# Designing a helical minibinder against the ferredoxin subunit of naphthalene 1,2-dioxygenase

The binder covers a surface of short strands and adjoining loops on the ferredoxin subunit of the naphthalene 1,2-dioxygenase system from Alphaproteobacteria. All structures and binding outcomes here are computed, not measured.

Target sequence: MRIPLAQLPANGTHIVECDGRRVLLCRSQKGIHAIAEMCPHQKLSLDGGRVRGDFIMCPHHGARFNLEDGRSLSPLTTNGLTLYPVRIDGDMIEVDC

Starting binder, 84 residues: PAELEEDYEEFMRLFRKVVRDYEEEESPGYKRALFEHLKGMAEMFLNEVKEKYRDEENPEVRREVREARERMKRELERILESLQ

The two are predicted to dock like this:
Amino acid sequence: MRIPLAQLPANGTHIVECDGRRVLLCRSQKGIHAIAEMCPHQKLSLDGGRVRGDFIMCPHHGARFNLEDGRSLSPLTTNGLTLYPVRIDGDMIEVDC
Amino acid sequence: PAELEEDYEEFMRLFRKVVRDYEEEESPGYKRALFEHLKGMAEMFLNEVKEKYRDEENPEVRREVREARERMKRELERILESLQ
């Protein structure tokens, strides 16, 4: 699926639907990432979480996850993120889910 | 700077929520995990402040950020110490 880059704020998140899945787009200083919307810790939405450099922090309990490999950076869970391929084409974000 | 203070206030809302989770947790093992998690959250925020202003060239802004970061560090440390 394709979405304008302008819809994704710096250090922000944006939910999209892709093949019936809810995917969270994350924009950090290091790039654009696409992950499953639900936090692995307690299955609450990661939308609105703190996005910085190479991690997202869940807004509900502060669990952090690495956006490049999905691993948990918190002792609260060993479960990691589901990641989806994403690329930038001009002013568009392309997500492969 | 005003953006730093606003960001800290937002962070502190979540941090204090997790402090309450720690205070209410009865399982010793999970309570210890929550404490280590809180320490990690504090370290993460203070590092983000340092990195965000690493290349700041205005000496007045650099001093203001350093002083704010030290105040925030003292506050976070005081809270963490109060839990032990």

On the target, the strands present Arg50, Arg52, Phe55, Met57, Gly62 and Arg64, while the loops supply His41, Pro59, His60, His61, Ser74, Pro75 and Leu76. The binder meets them with its first two helices. Each round mutates the working design, meaning the best binder so far, and is judged against it.

## Round 1: Phe11→Leu, Asp21→Glu, Ala33→Thr

With Phe11→Leu, Asp21→Glu and Ala33→Thr, predicted affinity rises sharply. Asp21 only grazes target His61, whereas the longer Glu21 hydrogen-bonds to it. Thr33 packs against target Pro75 and Leu76, which alanine hardly reaches. Position 11 is marginal either way. Extra reach at 21 and 33 plausibly helps, although neither is tested alone. All three mutations enter the working design.

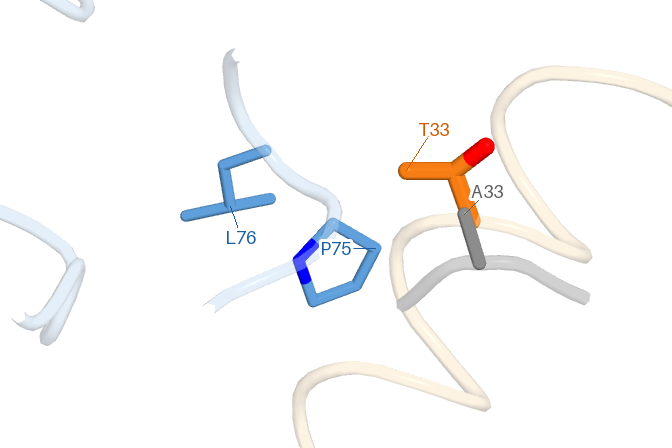
Ala33→Thr beside target Pro75 and Leu76, with the old side chain gray, the new one orange and target residues blue. These views use one predicted model apiece and draw its polar contacts as dashes; the text goes by what most predictions agree on, which may be fewer bonds.

## Round 2: Leu14→Phe, Glu36→Gln, Met41→Leu

The variant carrying Leu14→Phe, Glu36→Gln and Met41→Leu is predicted to bind worse and is dropped. Phe14 gains target Met57 and Pro59 but leaves His60, while binder positions 36 and 41 remain peripheral. Elsewhere, Asp7 loses its salt bridges to target Arg50 and Arg52, and Glu21 its hydrogen bond. The bulkier ring may push helix 1 away from these polar partners.

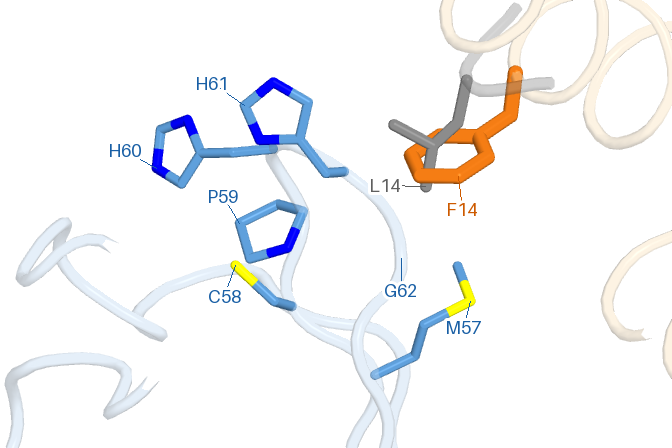
Leu14→Phe against the target stretch from Met57 to Gly62.

## Round 3: Glu21→Asp, Glu48→Leu

Combining Glu21→Asp with Glu48→Leu is computed to be unfavorable, so neither is kept. The shorter Asp21 gives up the hydrogen bond to target His61. On helix 2, Glu48 pairs with target Arg50 and packs on Phe55; Leu48 rests against Arg52 but cannot offset an arginine's charge. Either loss could account for the result.

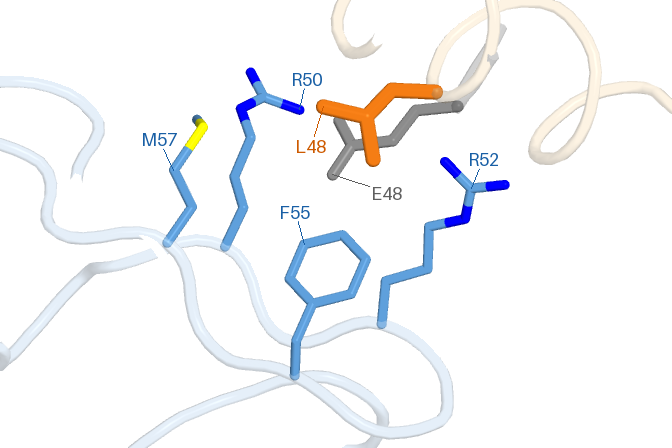
Glu48→Leu near target Arg50, Arg52, Phe55 and Met57, with the old binder superimposed on the new pose.

## Round 4: Lys17→His, Glu48→Phe

Lys17→His and Glu48→Phe are predicted to diminish binding greatly, and both are discarded. No reliable binding arrangement emerges, so only the old contacts offer clues. Lys17 hydrogen-bonds to the backbone of target His60, which a shorter histidine may not reach, and phenylalanine cannot reproduce the Glu48 salt bridge to target Arg50.

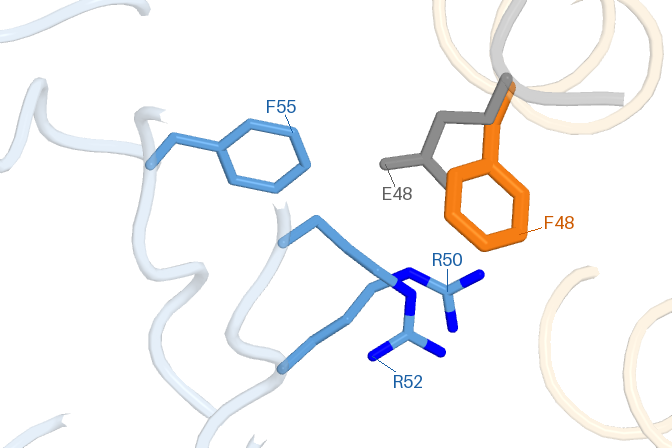
Glu48→Phe near target Arg50, Arg52 and Phe55, with the variant overlaid on the earlier pose.

## Round 5: Leu11→Glu, His37→Tyr, Met44→Glu

Leu11→Glu, His37→Tyr and Met44→Glu yield a far poorer predicted binder, which is set aside. Its placement is too uncertain to read contacts from. In the working design, Leu11 only brushes target Met57, but His37 bonds to the target His61 backbone amid Gly62, Pro75 and Leu76, where tyrosine may be too large. Met44 lies on target Phe55, Met57 and Arg64, and glutamate would put a charge against that partly greasy patch.

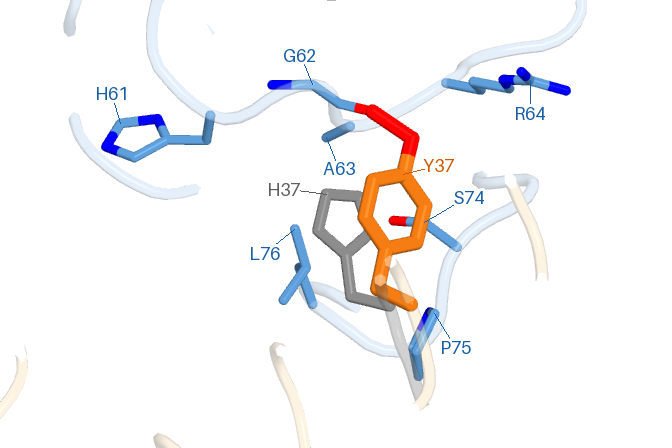
His37→Tyr among target His61 to Arg64 and Ser74 to Leu76.

## Round 6: Leu11→Asp, Lys17→Glu

Predicted affinity falls with Leu11→Asp and Lys17→Glu, leaving the working design unchanged. Asp11 forms a salt bridge with target Arg50, but Asp7 loses its bridges to both Arg50 and Arg52, so the new acid seems merely to displace an existing one. Glu17 also lacks lysine's donor group for the target His60 backbone and makes no lasting contact.

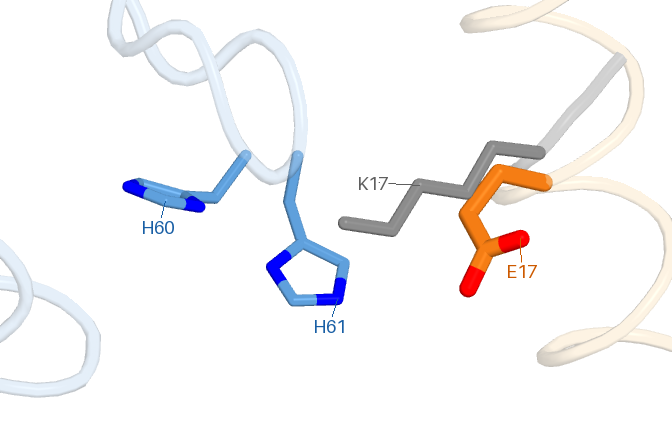
Lys17→Glu beside target His60 and His61.

## Round 7: Glu21→Tyr, Thr33→Tyr

The pair Glu21→Tyr and Thr33→Tyr is computed to be strongly unfavorable and is not retained. Tyr21 packs on target His61 in place of the hydrogen bond. Tyr33 only skims target Pro75, losing threonine's fit against Pro75 and Leu76, and Lys17 lets go of the target His60 backbone. These loops may accommodate large rings poorly.

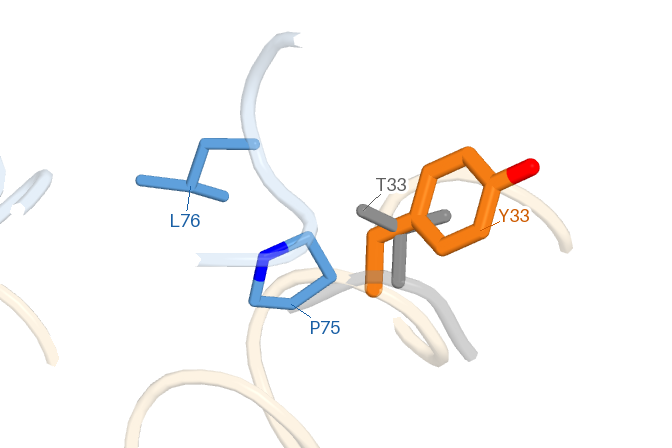
Thr33→Tyr next to target Pro75 and Leu76.

## Round 8: Leu11→Phe, His37→Asn

Leu11→Phe together with His37→Asn is predicted to boost binding. Asn37 keeps histidine's bond to the target His61 backbone and adds hydrogen bonds to Arg64 and Ser74. A compact amide that both donates and accepts appears well suited to this polar niche. The restored Phe11 packs on target Arg50 and Met57, so it may share the credit. Although Lys17 loses its backbone bond, this becomes the working design.

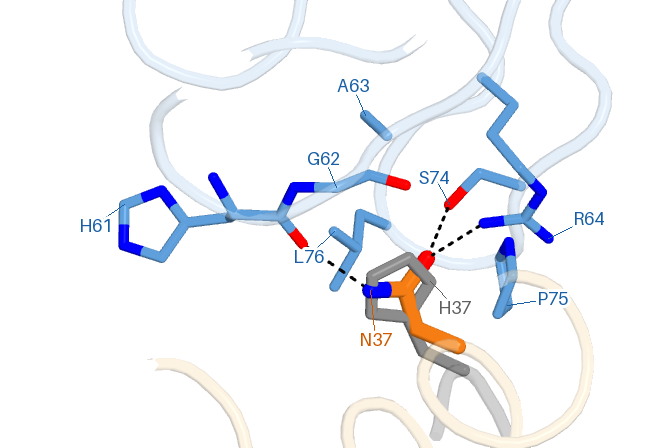
His37→Asn surrounded by target His61 to Arg64 and Ser74 to Leu76.

## Round 9: Phe11→Leu, Tyr30→Val

With Phe11→Leu and Tyr30→Val, the design is predicted to bind worse, so both mutations are abandoned. Leu11 retains the same target partners, Arg50 and Met57. The clearer change is at 30: tyrosine hydrogen-bonds to target His41 and packs on Leu76, while the short valine holds neither. That makes position 30 the likelier cause.

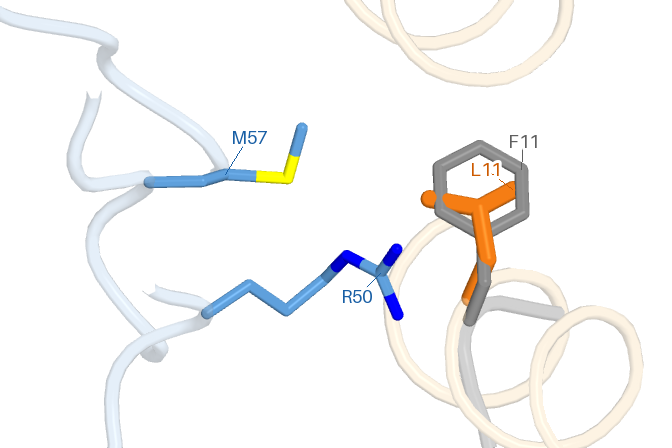
Phe11→Leu beside target Arg50 and Met57.

## Round 10: Leu14→Ile, Leu34→Tyr

Leu14→Ile plus Leu34→Tyr gives a poorer predicted binder and is not carried forward. Ile14 meets target Met57 and Pro59 just as leucine does. Tyr34 packs on target Leu76, which Leu34 scarcely touches, but Tyr30 loses that same contact. This exchange does not clearly explain the decline.

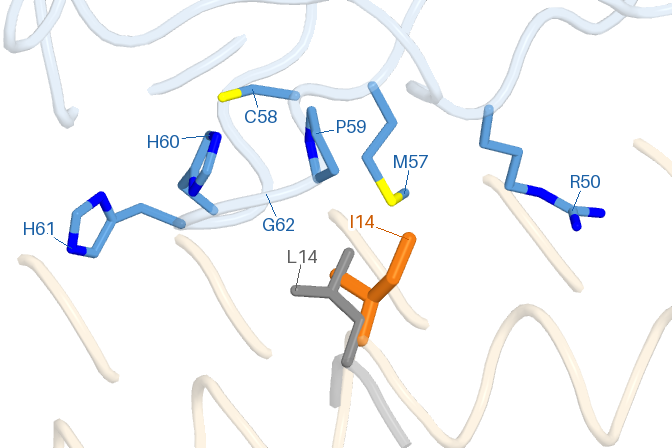
Leu14→Ile near target Arg50 and the stretch from Met57 to Gly62.

## Round 11: Ala2→Pro, Glu21→Ile

Predicted affinity rises with Ala2→Pro and Glu21→Ile, and both join the working design. Ile21 replaces the hydrogen bond to target His61 with packing, perhaps covering the ring without the cost of stripping water from a charge. Tyr21 also packs there in round 7, so contact alone is no guarantee. Position 2 stays off the target, though proline could help by steadying the start of helix 1.

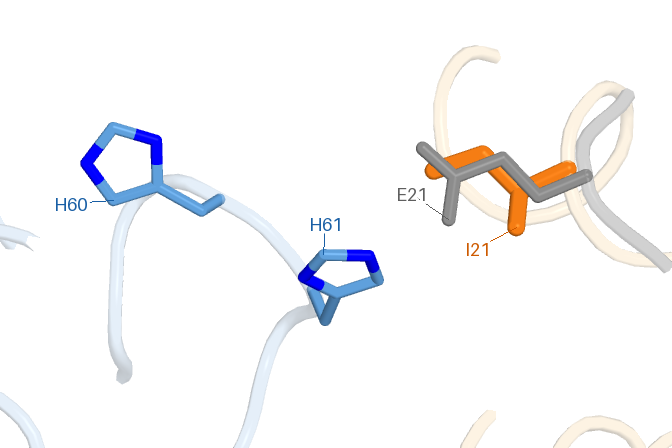
Glu21→Ile next to target His60 and His61.

## Round 12: Thr33→Leu, Pro59→Glu

Thr33→Leu and the binder's Pro59→Glu leave predicted binding about the same, and the working design stands. Leu33 sits more loosely on target Pro75 and Leu76 than threonine does, while Leu34 picks up Leu76, possibly compensating. Binder position 59, on helix 3, has no persistent target contact with either side chain.

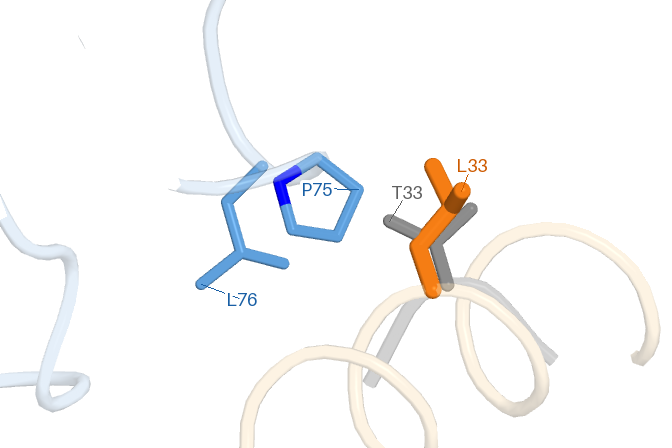
Thr33→Leu alongside target Pro75 and Leu76.

## Round 13: Phe11→Trp, Val18→Ala

Phe11→Trp with Val18→Ala is predicted to diminish binding, so neither stays. Trp11 keeps target Arg50 but loses Met57, and Ala18 hardly reaches the target His61 that valine packs against. Tyr30 and Met44 also shed packing contacts. Enlarging one side chain and trimming another appears to loosen the fit.

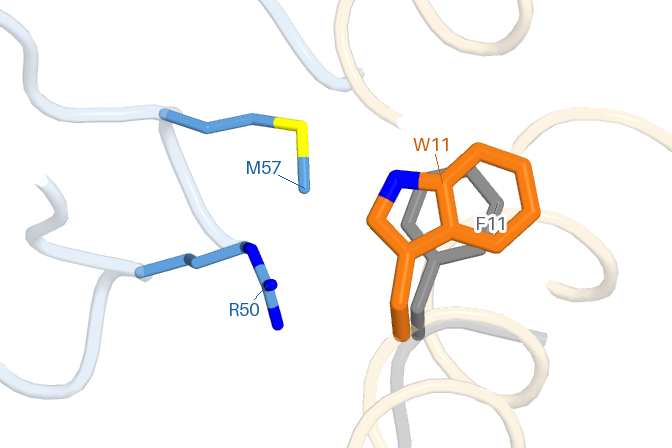
Phe11→Trp near target Arg50 and Met57.

## Round 14: Asp7→Lys, Glu10→Tyr, Met44→Phe

Predicted affinity falls steeply with Asp7→Lys, Glu10→Tyr and Met44→Phe, and the variant is discarded. It has no dependable modelled pose. In the working design, Asp7 and Glu10 both form salt bridges with target Arg50 and Arg52; the mutations remove both acids and introduce a likely repulsive positive charge. A rigid Phe44 may also fit target Phe55, Met57 and Arg64 less well than flexible methionine.

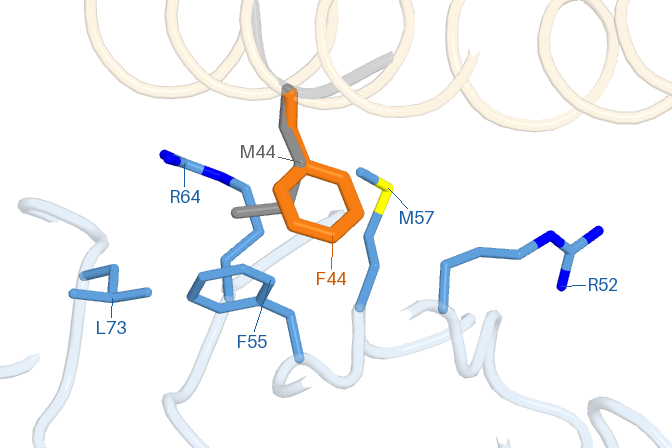
Met44→Phe near target Arg52, Phe55, Met57, Arg64 and Leu73, with the variant placed on the earlier pose.

## Round 15: Asn37→Tyr, Glu48→Trp

The variant with Asn37→Tyr and Glu48→Trp is predicted to bind far worse and is dropped. Again, its position on the target is unresolved. Tyrosine is unlikely to reproduce the Asn37 hydrogen bonds to target His61, Arg64 and Ser74, and tryptophan cannot form the salt bridge to Arg50. This echoes rounds 4 and 5, though neither position is ever mutated alone.

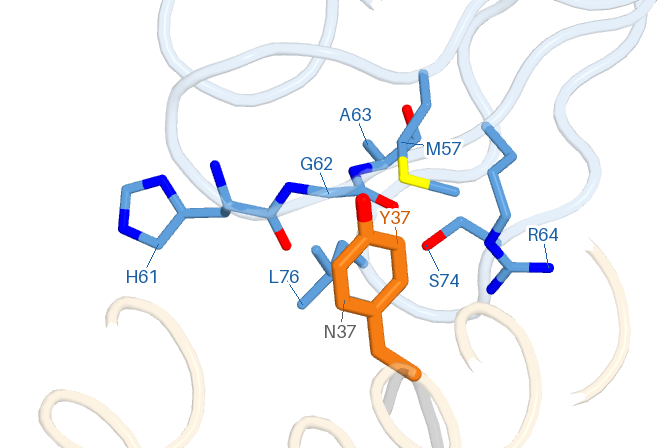
Asn37→Tyr near target Met57, His61 to Arg64, Ser74 and Leu76, with the variant overlaid on the earlier pose.

## Round 16: Glu10→Ala, Leu14→Gly

Glu10→Ala and Leu14→Gly are computed to be unfavorable and are not kept. Ala10 forfeits the salt bridges to target Arg50 and Arg52, Gly14 abandons the packing on target Met57 and Pro59, and Phe11 slips off Met57 too. Glycine may also weaken the helix.

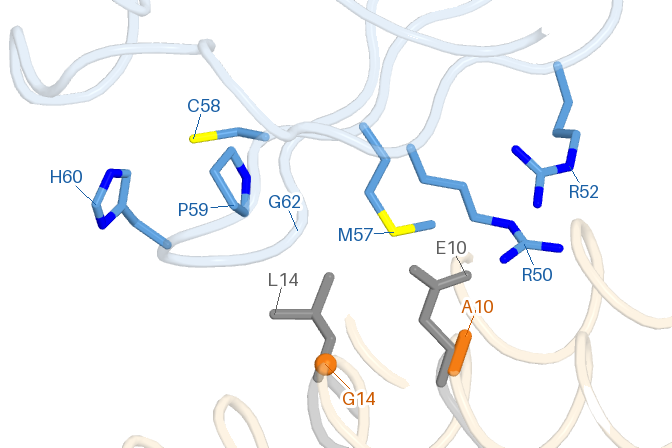
Leu14→Gly and Glu10→Ala facing target Arg50, Arg52, Met57 to His60 and Gly62.

## The final design and what the target wants

The best design comes from round 11. It differs from the start by Ala2→Pro, Asp21→Ile, Ala33→Thr and His37→Asn, and is a far better predicted binder with a confidently modelled interface.

Final sequence: PPELEEDYEEFMRLFRKVVRIYEEEESPGYKRTLFENLKGMAEMFLNEVKEKYRDEENPEVRREVREARERMKRELERILESLQ

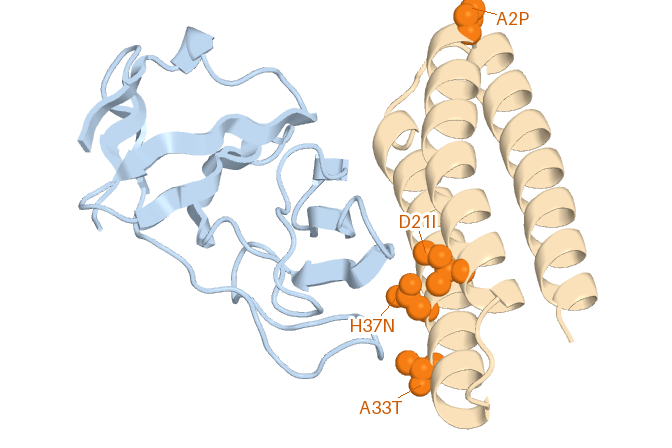
The final complex, with the target pale blue, the binder pale orange and side chains that differ from the start as orange spheres.

The predictions favor acids at binder positions 7, 10 and 48, facing target Arg50 and Arg52. Beside them, they favor nonpolar cover for target Met57 and its neighbors from Phe11, Leu14, Met41 and Met44, with Val18 and Ile21 against target His61.

At the target's Pro75 and Leu76 loop, the favored arrangement is a compact Thr33, with leucine about as good, and a small polar Asn37 that bonds to target Arg64, Ser74 and the His61 backbone. Tyr30 supplies the reach to target His41.

Since every round combines mutations, individual contributions remain inferences. Still, the predictions argue against removing the acids, shrinking side chains at 14, 18 or 30, putting a charge or ring at 44, and placing large aromatics at 21, 33, 37 or 48.